# Reading an Antibody Interface with SdhE

Our target was SdhE from Rhodospirillaceae, a small assembly factor whose family helps attach FAD to succinate dehydrogenase. The site lay mostly on helices and an adjoining loop, where hydrophobic side chains sat among charged ones.

The target sequence: MDDRRKRILYRAKLRGMKETDLILGGFAEEFLAGMSDIELDQFETLLEEPDAHIMDWLFNRKPVPAEYDTPIMTRLKDFRLMPPE

The starting binder, an antibody Fv: VH: QVQLVQSGAEVKKPGSSVKVSCKAFGGDFDGFIISWVRQAPGQGLEWMGRILPLFGTANYAQKFQGRVTLIADKSTNTAYMELSSLRSEDTAVYYCAGRFISGSDGGLIIWGQGTMVTVSS VL: DIQMTQSPSSLSASVGDRVTITCRASQGIEGSLAWYQQKPEKAPKSLIYAASYLQSGVPSRFSGSGSGTDFTLTISSLQPEDFATYYCQQRIDARRTFGGGTKVEIK

Computed backbone of the complex, before any changes:
């Protein structure tokens, strides 16, 4: 795994909140190595957001902003294993 | 050192249920993602489902949807797989496997020893 | 569900041989493929993730390649301890289907 991917993996796993560490870190462990440059950019940009915002979007507490309404977000929601509403 | 230890072998009648346990030692259970995989005698591996113990949420293979329930008990560091309405074709070894996400040990995958479940009349 | 077809179902090879196993997905899975090794009466062991990345502690004689629908596991010089059954698994979606397996026997 290249240095960019290693840095992104570290940022996803060590956020300091158990919930985002598990979801974002677990997602990164699974998919990061295979991401395209576009997907890496989308994921890295999302990781800049506060955990509270990411949690609200992942658990459908607030609508996902258009900026983050990407295939990465769709796959993250699938990864979090929430039952259908 | 993190280990997953499963419950012992079981013999069941068709139509009954089985509940296999998978206890984690040496690690924080909240940091695990636990998968369940089975293997019928002489056959390949079959993915059944996955649970995130921190949230208690799970997803299942379509084949098992409605018959399998995955449970995590954080107080005992134990995951459970319950399979209902057993049939003879459910005879298999059932494995749990854990990926530990927390800390510098991230990416490590450990497997339980397997639990033989035999369904016969 | 995404079907995973492995070939061959079994093969015989000598120590030192180059062994190639293939795995084909019924639809595109990008690079989201894992390889596992299982010895008789043992739990499976993870070898490769994301099609080509070796799991920690796996010998460098193992390599993986491919993307999309066609994937290959290669053992560059077969060792006595490599006698096992090998499985691919797609991991692109939540239903994580395994291939049927390839049994590698030493001649």
């Amino acid at each position: 795994m290249d240095d960019r991917r290693k840095r992104i993996l570290y940022r996803a796993k060590l956020r300091g909140m158990k919930e985002t560490d598990l979801i974002l870190g677990g997602f990164a462990e699974e998919f990061l190595a295979g991401m395209s440059d576009i997907e890496l950019d989308q994921f890295e940009t999302l990781l800049e957001e506060p955990d509270a915002h990411i949690m609200d979007w992942l658990f459908n507490r607030k609508p996902v902003p258009a900026e983050y309404d990407t295939p990465i977000m769709t796959r993250l929601k699938d990864f979090r294993l929430m039952p259908p509403e | 050192q993190v280990q997953l230890v499963q419950s012992g072998a079981e013999v069941k009648k068709p139509g009954s249920s089985v509940k296999v346990s998978c206890k984690a030692f040496g690690g924080d259970f909240d940091g695990f993602i636990i998968s369940w995989v089975r293997q019928a005698p002489g056959q390949g591996l079959e993915w059944m489902g996955r649970i995130l113990p921190l949230f208690g949420t799970a997803n299942y293979a379509q084949k098992f949807q409605g018959r399998v329930t995955l449970i995590a008990d954080k107080s005992t560091n134990t995951a459970y797989m319950e399979l209902s309405s057993l049939r003879s074709e459910d005879t298999a070894v059932y494995y749990c496997a854990g990926r530990f996400i927390s800390g510098s040990d991230g990416g490590l995958i450990i497997w339980g020893q397997g639990t033989m479940v035999t369904v016969s009349s | 569900d995404i079907q995973m077809t492995q070939s061959p179902s079994s093969l015989s090879a000598s120590v030192g041989d180059r062994v190639t196993i293939t795995c084909r997905a019924s639809q595109g899975i990008e690079g989201s493929l894992a390889w596992y090794q299982q010895k008789p009466e043992k739990a499976p062991k993870s070898l490769i993730y994301a099609a080509s990345y070796l799991q920690s502690g796996v010998p460098s004689r193992f390599s993986g390649s491919g993307s999309g629908t066609d994937f290959t596991l290669t053992i560059s010089s077969l060792q006595p301890e490599d006698f096992a059954t090998y499985y691919c698994q797609q991991r692109i979606d939540a239903r994580r289907t395994f291939g049927g397996g390839t049994k590698v026997e030493i001649k």

Numbering ran sequentially along each chain, with no antibody scheme applied. Every structure and binding change here came from computation, not measurement.

Let us get our bearings. In the starting model, the binder's CDR-H2 loop lay against target L22, I23, F59 and L81, while CDR-H3 reached target E29. Heavy-chain D30 paired with target K18, and light-chain R91 and R96 with target E30. Each trial altered the best design so far, which we will call the current lead.

## 1. Heavy-chain L54F/G103L, light-chain Y53N

For the variant combining heavy-chain L54F/G103L with light-chain Y53N, predicted affinity declined sharply. Heavy-chain L54 had rested on target K18, E19 and L22, heavy-chain G103 had grazed target K13, and light-chain Y53 had covered target M1 and A33. The variant could not be placed reliably, so we could not single out any substitution.

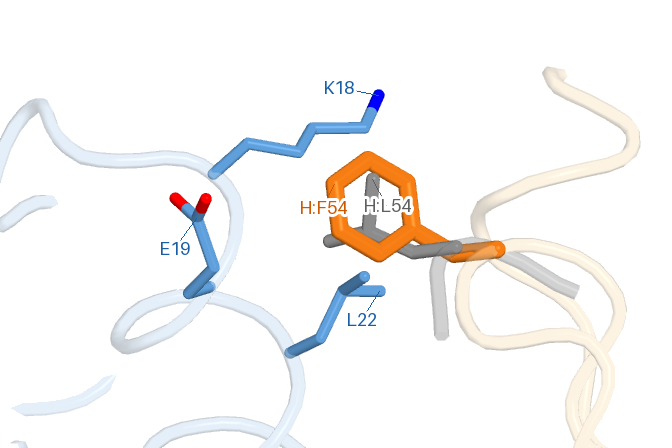
Heavy-chain L54F beside target K18, E19 and L22, with the old side chain gray, the new one orange and target residues blue. Only one of the repeated predictions is pictured each time, with dashes for its possible hydrogen bonds; the text goes by what most predictions agree on, which may be fewer bonds.

## 2. Heavy-chain F55K

With heavy-chain F55K, the binder was predicted to bind far less readily. This CDR-H2 phenylalanine had nestled among target E19, L22, I23 and F59, and no dependable complex emerged without it. Lysine might seem a partner for target E19, but the other neighbors were hydrophobic, and putting a charge among them was probably costly.

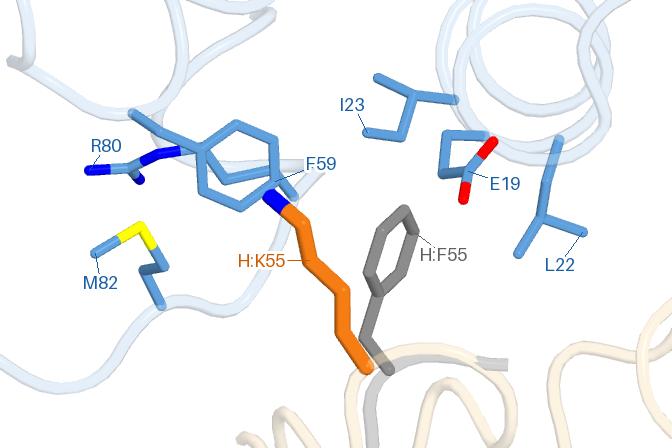
Heavy-chain F55K, overlaid on the earlier pose, among target E19, L22, I23 and F59.

## 3. Heavy-chain T57N, light-chain Y53N/R91Y

Engineered into the current lead, heavy-chain T57N and light-chain Y53N/R91Y greatly loosened predicted binding. The threonine had touched target L81 and P83, the tyrosine had met target M1 and A33, and the arginine had formed a salt bridge with target E30. With separate patches altered and the resulting arrangement uncertain, the cause stayed open.

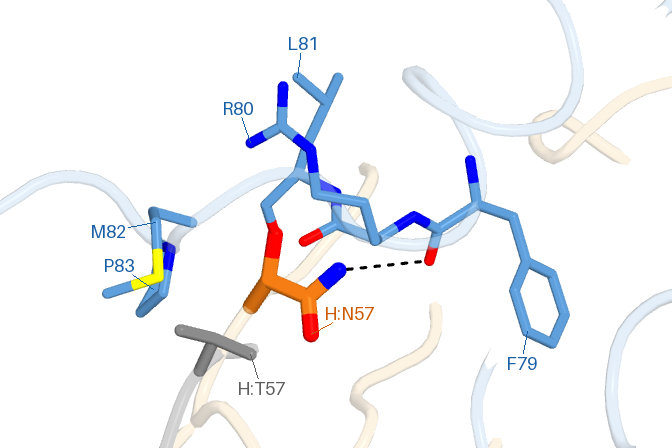
Heavy-chain T57N beside target residues F79 through P83.

## 4. Heavy-chain I51Y/G106R, light-chain Y49V

For heavy-chain I51Y/G106R with light-chain Y49V, computed affinity fell steeply. The isoleucine had made no lasting target contact, the glycine had skimmed target K13 and E29, and the framework tyrosine had brushed target M1 and A33. Such faint contacts did not explain the loss, and the variant offered no trustworthy structure to inspect.

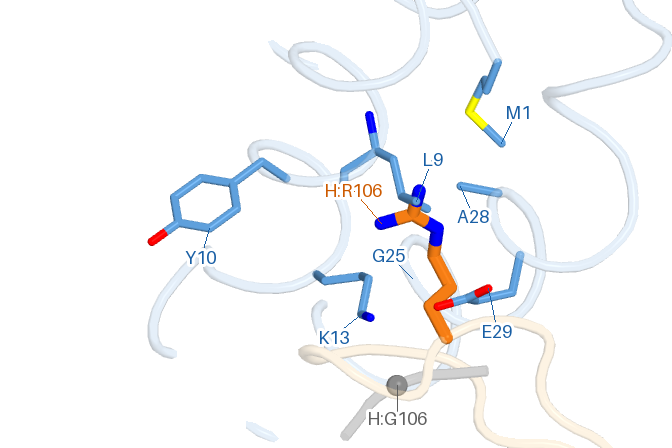
Heavy-chain G106R, overlaid on the earlier pose, near target Y10, K13 and E29.

## 5. Light-chain S32N

Carrying light-chain S32N, the binder was expected to bind more readily. This CDR-L1 serine had scarcely reached target F31, whereas asparagine settled against it. Elsewhere, heavy-chain L52 picked up target R80. The slightly longer side chain plausibly filled a gap beside the aromatic ring, and this variant became the current lead.

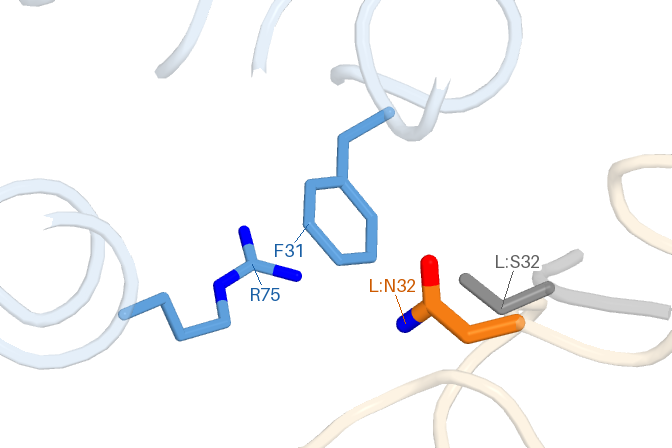
Light-chain S32N with target F31 and R75.

## 6. Heavy-chain L54F

Introduced alone into the current lead, heavy-chain L54F loosened modelled binding greatly. Phenylalanine met target K18, E19 and L22, just as leucine had. But look at the neighbors: heavy-chain I33 and L52 lost target L22, and heavy-chain R50 lost target L81, although heavy-chain R99 gained contact with target E30. The larger ring may have propped the surfaces apart.

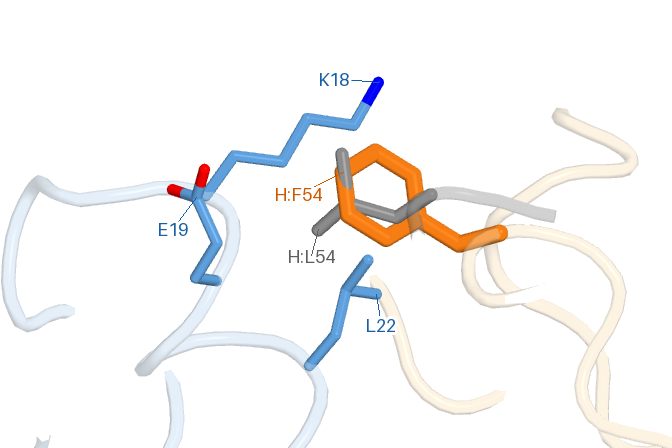
Heavy-chain L54F against target K18, E19 and L22.

## 7. Light-chain A94S

For the light-chain A94S variant, predicted affinity held about steady. This CDR-L3 position kept its backbone hydrogen bond to target D78, and the new hydroxyl added another, while heavy-chain T57 gained contact with target P83. A hydrogen bond can merely replace one with water, which may explain the flat result. The current lead kept its alanine.

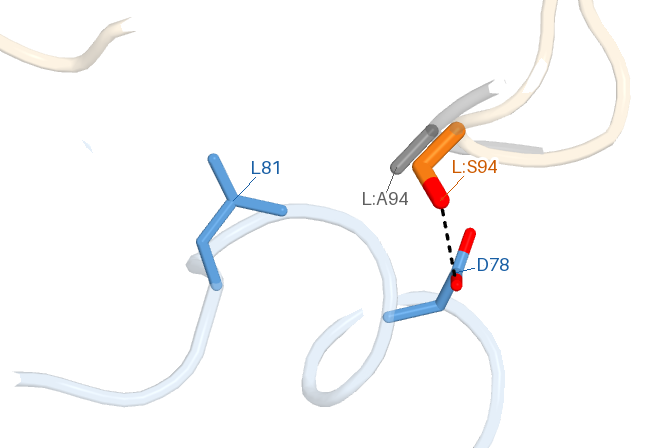
Light-chain A94S near target D78 and L81.

## 8. Heavy-chain G31N

With heavy-chain G31N, the binder was predicted to engage the target much less readily. The CDR-H1 glycine had only grazed target L22, and the variant found no convincing placement. Glycine tolerates tight spaces and unusual backbone angles, so the loop may have depended on one of those properties.

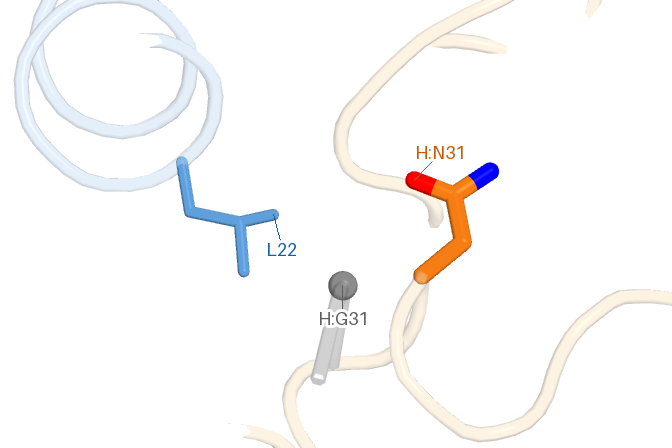
Heavy-chain G31N next to target L22.

## 9. Heavy-chain F32L

Built into the current lead, heavy-chain F32L severely weakened computed binding. This CDR-H1 residue had also made only glancing contact with target L22, and the new complex was too uncertain to read. Direct contacts explained little; perhaps the ring had supported the antibody's own loops.

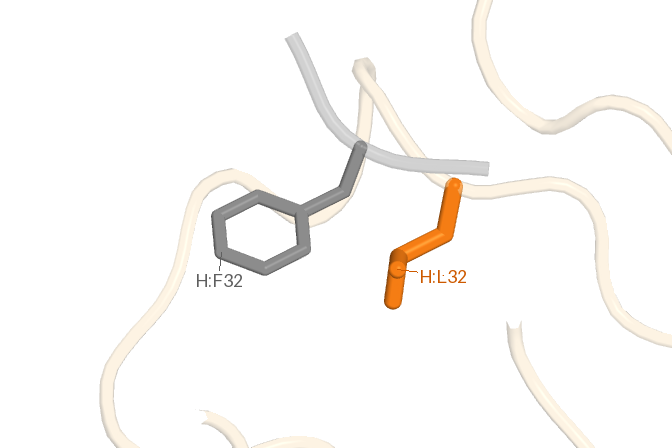
Heavy-chain F32L, with no target residue near enough to be drawn.

## 10. Heavy-chain I109Y, light-chain R91Y/D93T

For heavy-chain I109Y with light-chain R91Y/D93T, predicted affinity improved. In CDR-L3, Y91 gave up arginine's salt bridge but lay against both target E30 and F31. Heavy-chain R50 now paired with target E30, while heavy-chain R99 lost that pairing and heavy-chain L52 left target L22. Light-chain position 93 still only brushed target D78, and heavy-chain position 109 had no stable target contact before or after.

The aromatic contact was a tempting explanation, but R91Y was never isolated and had also appeared in the unsuccessful third trial. All three substitutions entered the current lead.

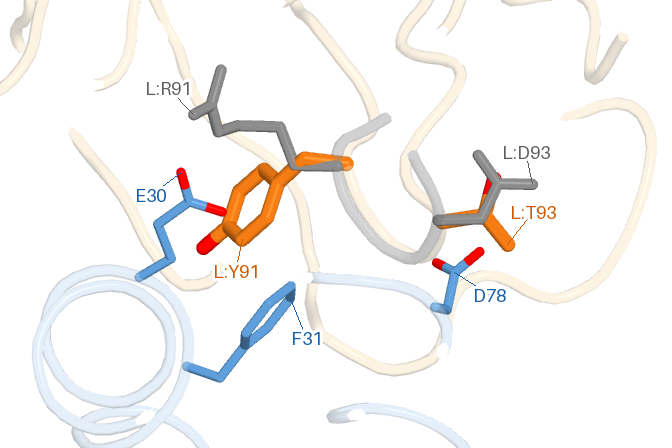
Light-chain R91Y/D93T with target E30, F31 and D78.

## 11. Heavy-chain L54Y/T57V/R99K

Given heavy-chain L54Y/T57V/R99K, the binder was expected to bind far less readily. The tyrosine added a hydrogen bond to target E19, and the lysine bonded to the backbone of target E29 and touched target E30. Valine kept target L81 but lost target M82 and threonine's hydrogen bond to the backbone of target R80.

Despite other gains, heavy-chain L52 left target R80 and L81, and heavy-chain I33 left target L22. That last loss echoed L54F, making the ring a suspect, though not the only one.

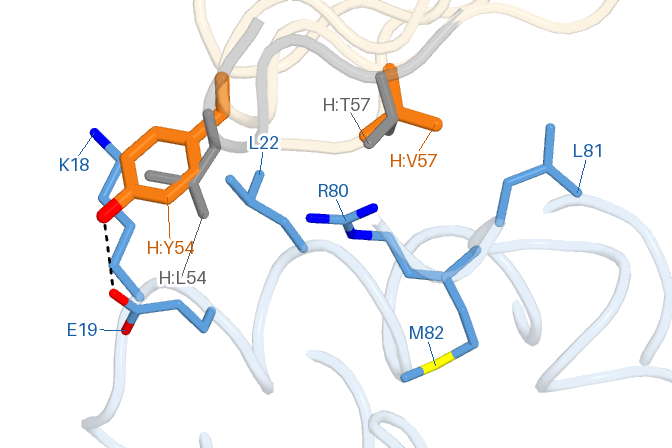
Heavy-chain L54Y/T57V with target K18, E19, L22, R80, L81 and M82.

## 12. Heavy-chain L52R/F55Y, light-chain Y49I

Placed in the current lead, heavy-chain L52R/F55Y and light-chain Y49I drastically loosened predicted binding. The leucine had leaned on target R80 and L81, the phenylalanine on target E19, L22, I23 and F59, and the light-chain tyrosine on target A33. No reliable geometry emerged. A positive charge beside target R80, or a hydroxyl among hydrophobic residues, could each have been unfavorable.

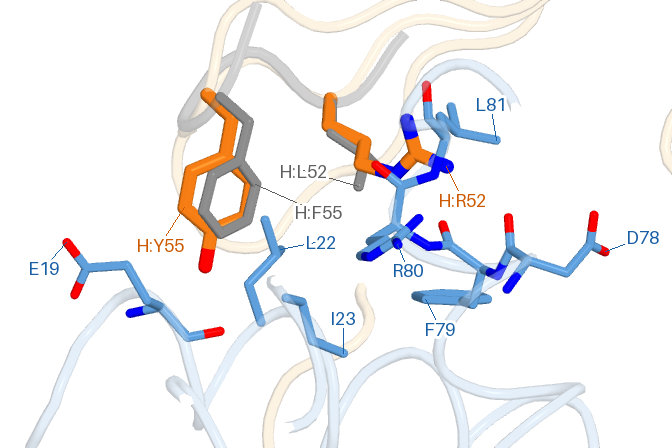
Heavy-chain L52R/F55Y, overlaid on the earlier pose, near target E19, L22, I23, R80 and L81.

## 13. Heavy-chain L54F

For heavy-chain L54F, now on the updated lead, modelled affinity dropped steeply. The ring retained leucine's contacts with target K18, E19 and L22, and once more heavy-chain I33 lost target L22. Seeing this in a different background strengthened the inference that an aromatic ring here disturbed neighboring packing.

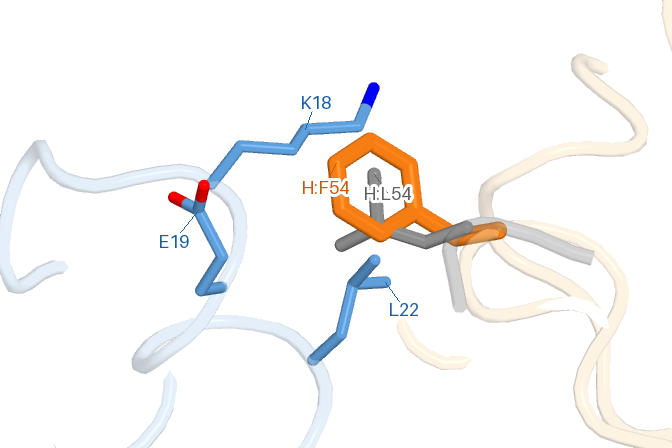
Heavy-chain L54F alongside target K18, E19 and L22.

## 14. Heavy-chain R50H/T57I, light-chain Y91Q

With heavy-chain R50H/T57I and light-chain Y91Q, the binder was predicted to bind much less readily. These substitutions removed the arginine paired with target E30, the hydroxyl bonded to the backbone of target R80, and the ring against target E30 and F31. Any of those could have mattered, and the variant's position was too doubtful to tell us more.

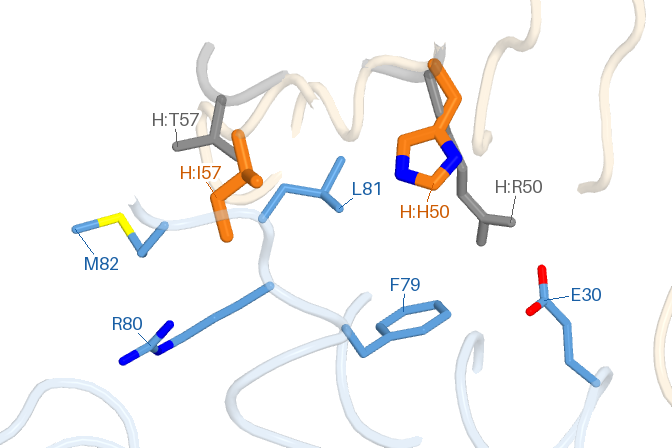
Heavy-chain R50H/T57I, overlaid on the earlier pose, with target E30 and F79 through M82.

## 15. Heavy-chain G107Y

Engineered into the current lead, heavy-chain G107Y greatly weakened expected binding. The CDR-H3 glycine had made a backbone hydrogen bond to target E29, whereas tyrosine simply rested against that residue. Heavy-chain R99 regained its salt bridge with target E30, evidently without compensating. The added bulk probably kept the backbone from approaching closely.

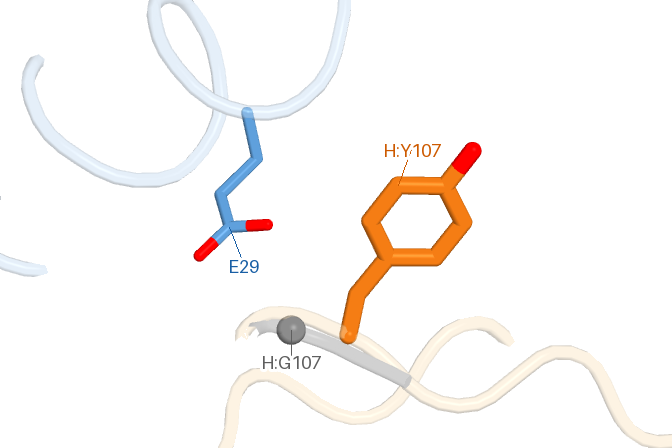
Heavy-chain G107Y beside target E29.

## 16. Heavy-chain R99F

For the heavy-chain R99F variant, computed affinity improved. At this CDR-H3 position, both side chains lay against target E29, and heavy-chain I101 lost target G25, so the contacts did not explain the gain. Recall that this arginine had no salt bridge to the target in the current lead; a neutral, stiffer ring may have filled the space at lower cost. The substitution was carried forward.

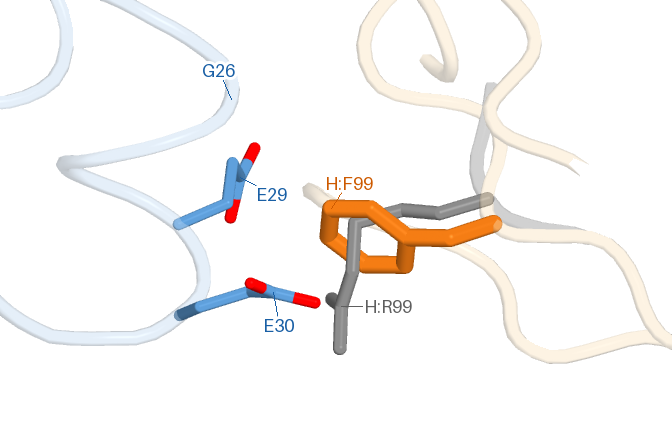
Heavy-chain R99F with target G26, E29 and E30.

## 17. Light-chain I92Y

Bearing light-chain I92Y, the binder was predicted to bind far less readily. The CDR-L3 isoleucine had just skimmed target F31, while tyrosine reached target R75. That new contact did not account for the decline, though the ring may have unsettled the loop. The current lead stayed unchanged.

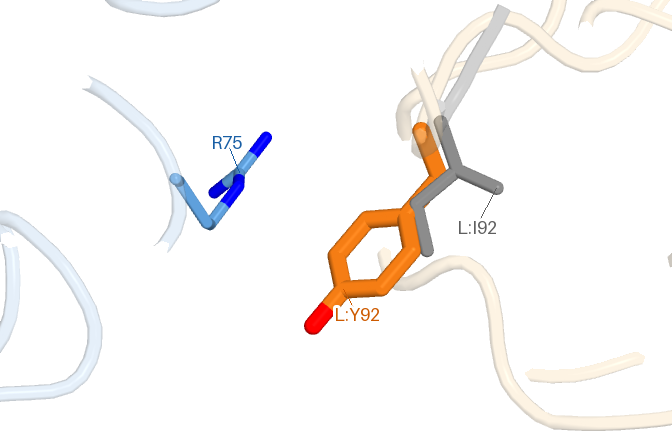
Light-chain I92Y beside target R75.

## The design that emerged

The best design overall came from trial 16, with a confidently modelled interface and far better predicted binding than the start. It carried heavy-chain R99F/I109Y and light-chain S32N/R91Y/D93T.

Its sequence: VH: QVQLVQSGAEVKKPGSSVKVSCKAFGGDFDGFIISWVRQAPGQGLEWMGRILPLFGTANYAQKFQGRVTLIADKSTNTAYMELSSLRSEDTAVYYCAGFFISGSDGGLYIWGQGTMVTVSS VL: DIQMTQSPSSLSASVGDRVTITCRASQGIEGNLAWYQQKPEKAPKSLIYAASYLQSGVPSRFSGSGSGTDFTLTISSLQPEDFATYYCQQYITARRTFGGGTKVEIK

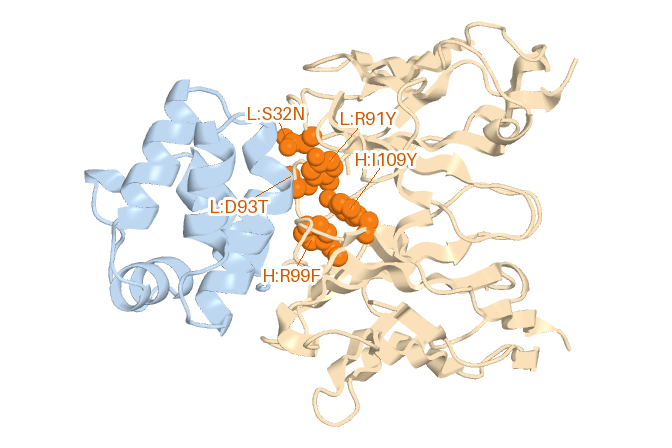
The whole final complex, with the target pale blue, the binder pale orange and side chains changed from the start as orange spheres.

## What SdhE wanted from a binder

So what did the predictions favor? First came closely fitted hydrophobic side chains: heavy-chain F55 against target L22, I23 and F59, heavy-chain L54 and I33 at target L22, and heavy-chain L52 at target R80 and L81.

Polar partners surrounded that core. Heavy-chain D28 and D30 paired with target K18, and heavy-chain R50 and light-chain R96 with target E30. Heavy-chain T57 offered a hydroxyl to the backbone of target R80, while the backbones of heavy-chain G107 and light-chain A94 bonded to target E29 and D78, respectively.

The predicted gains clustered around target E29 to F31. Light-chain N32 and heavy-chain F99 each helped alone, while light-chain Y91 was favored only as part of a group.

Finally, the predictions argued against lysine at heavy-chain 55, aromatic bulk at heavy-chain 54 and 107 or light-chain 92, and the substitutions tried at heavy-chain G31 and F32. Added contacts were no guarantee of better predicted binding, and residues that hardly met the target could still be costly to change.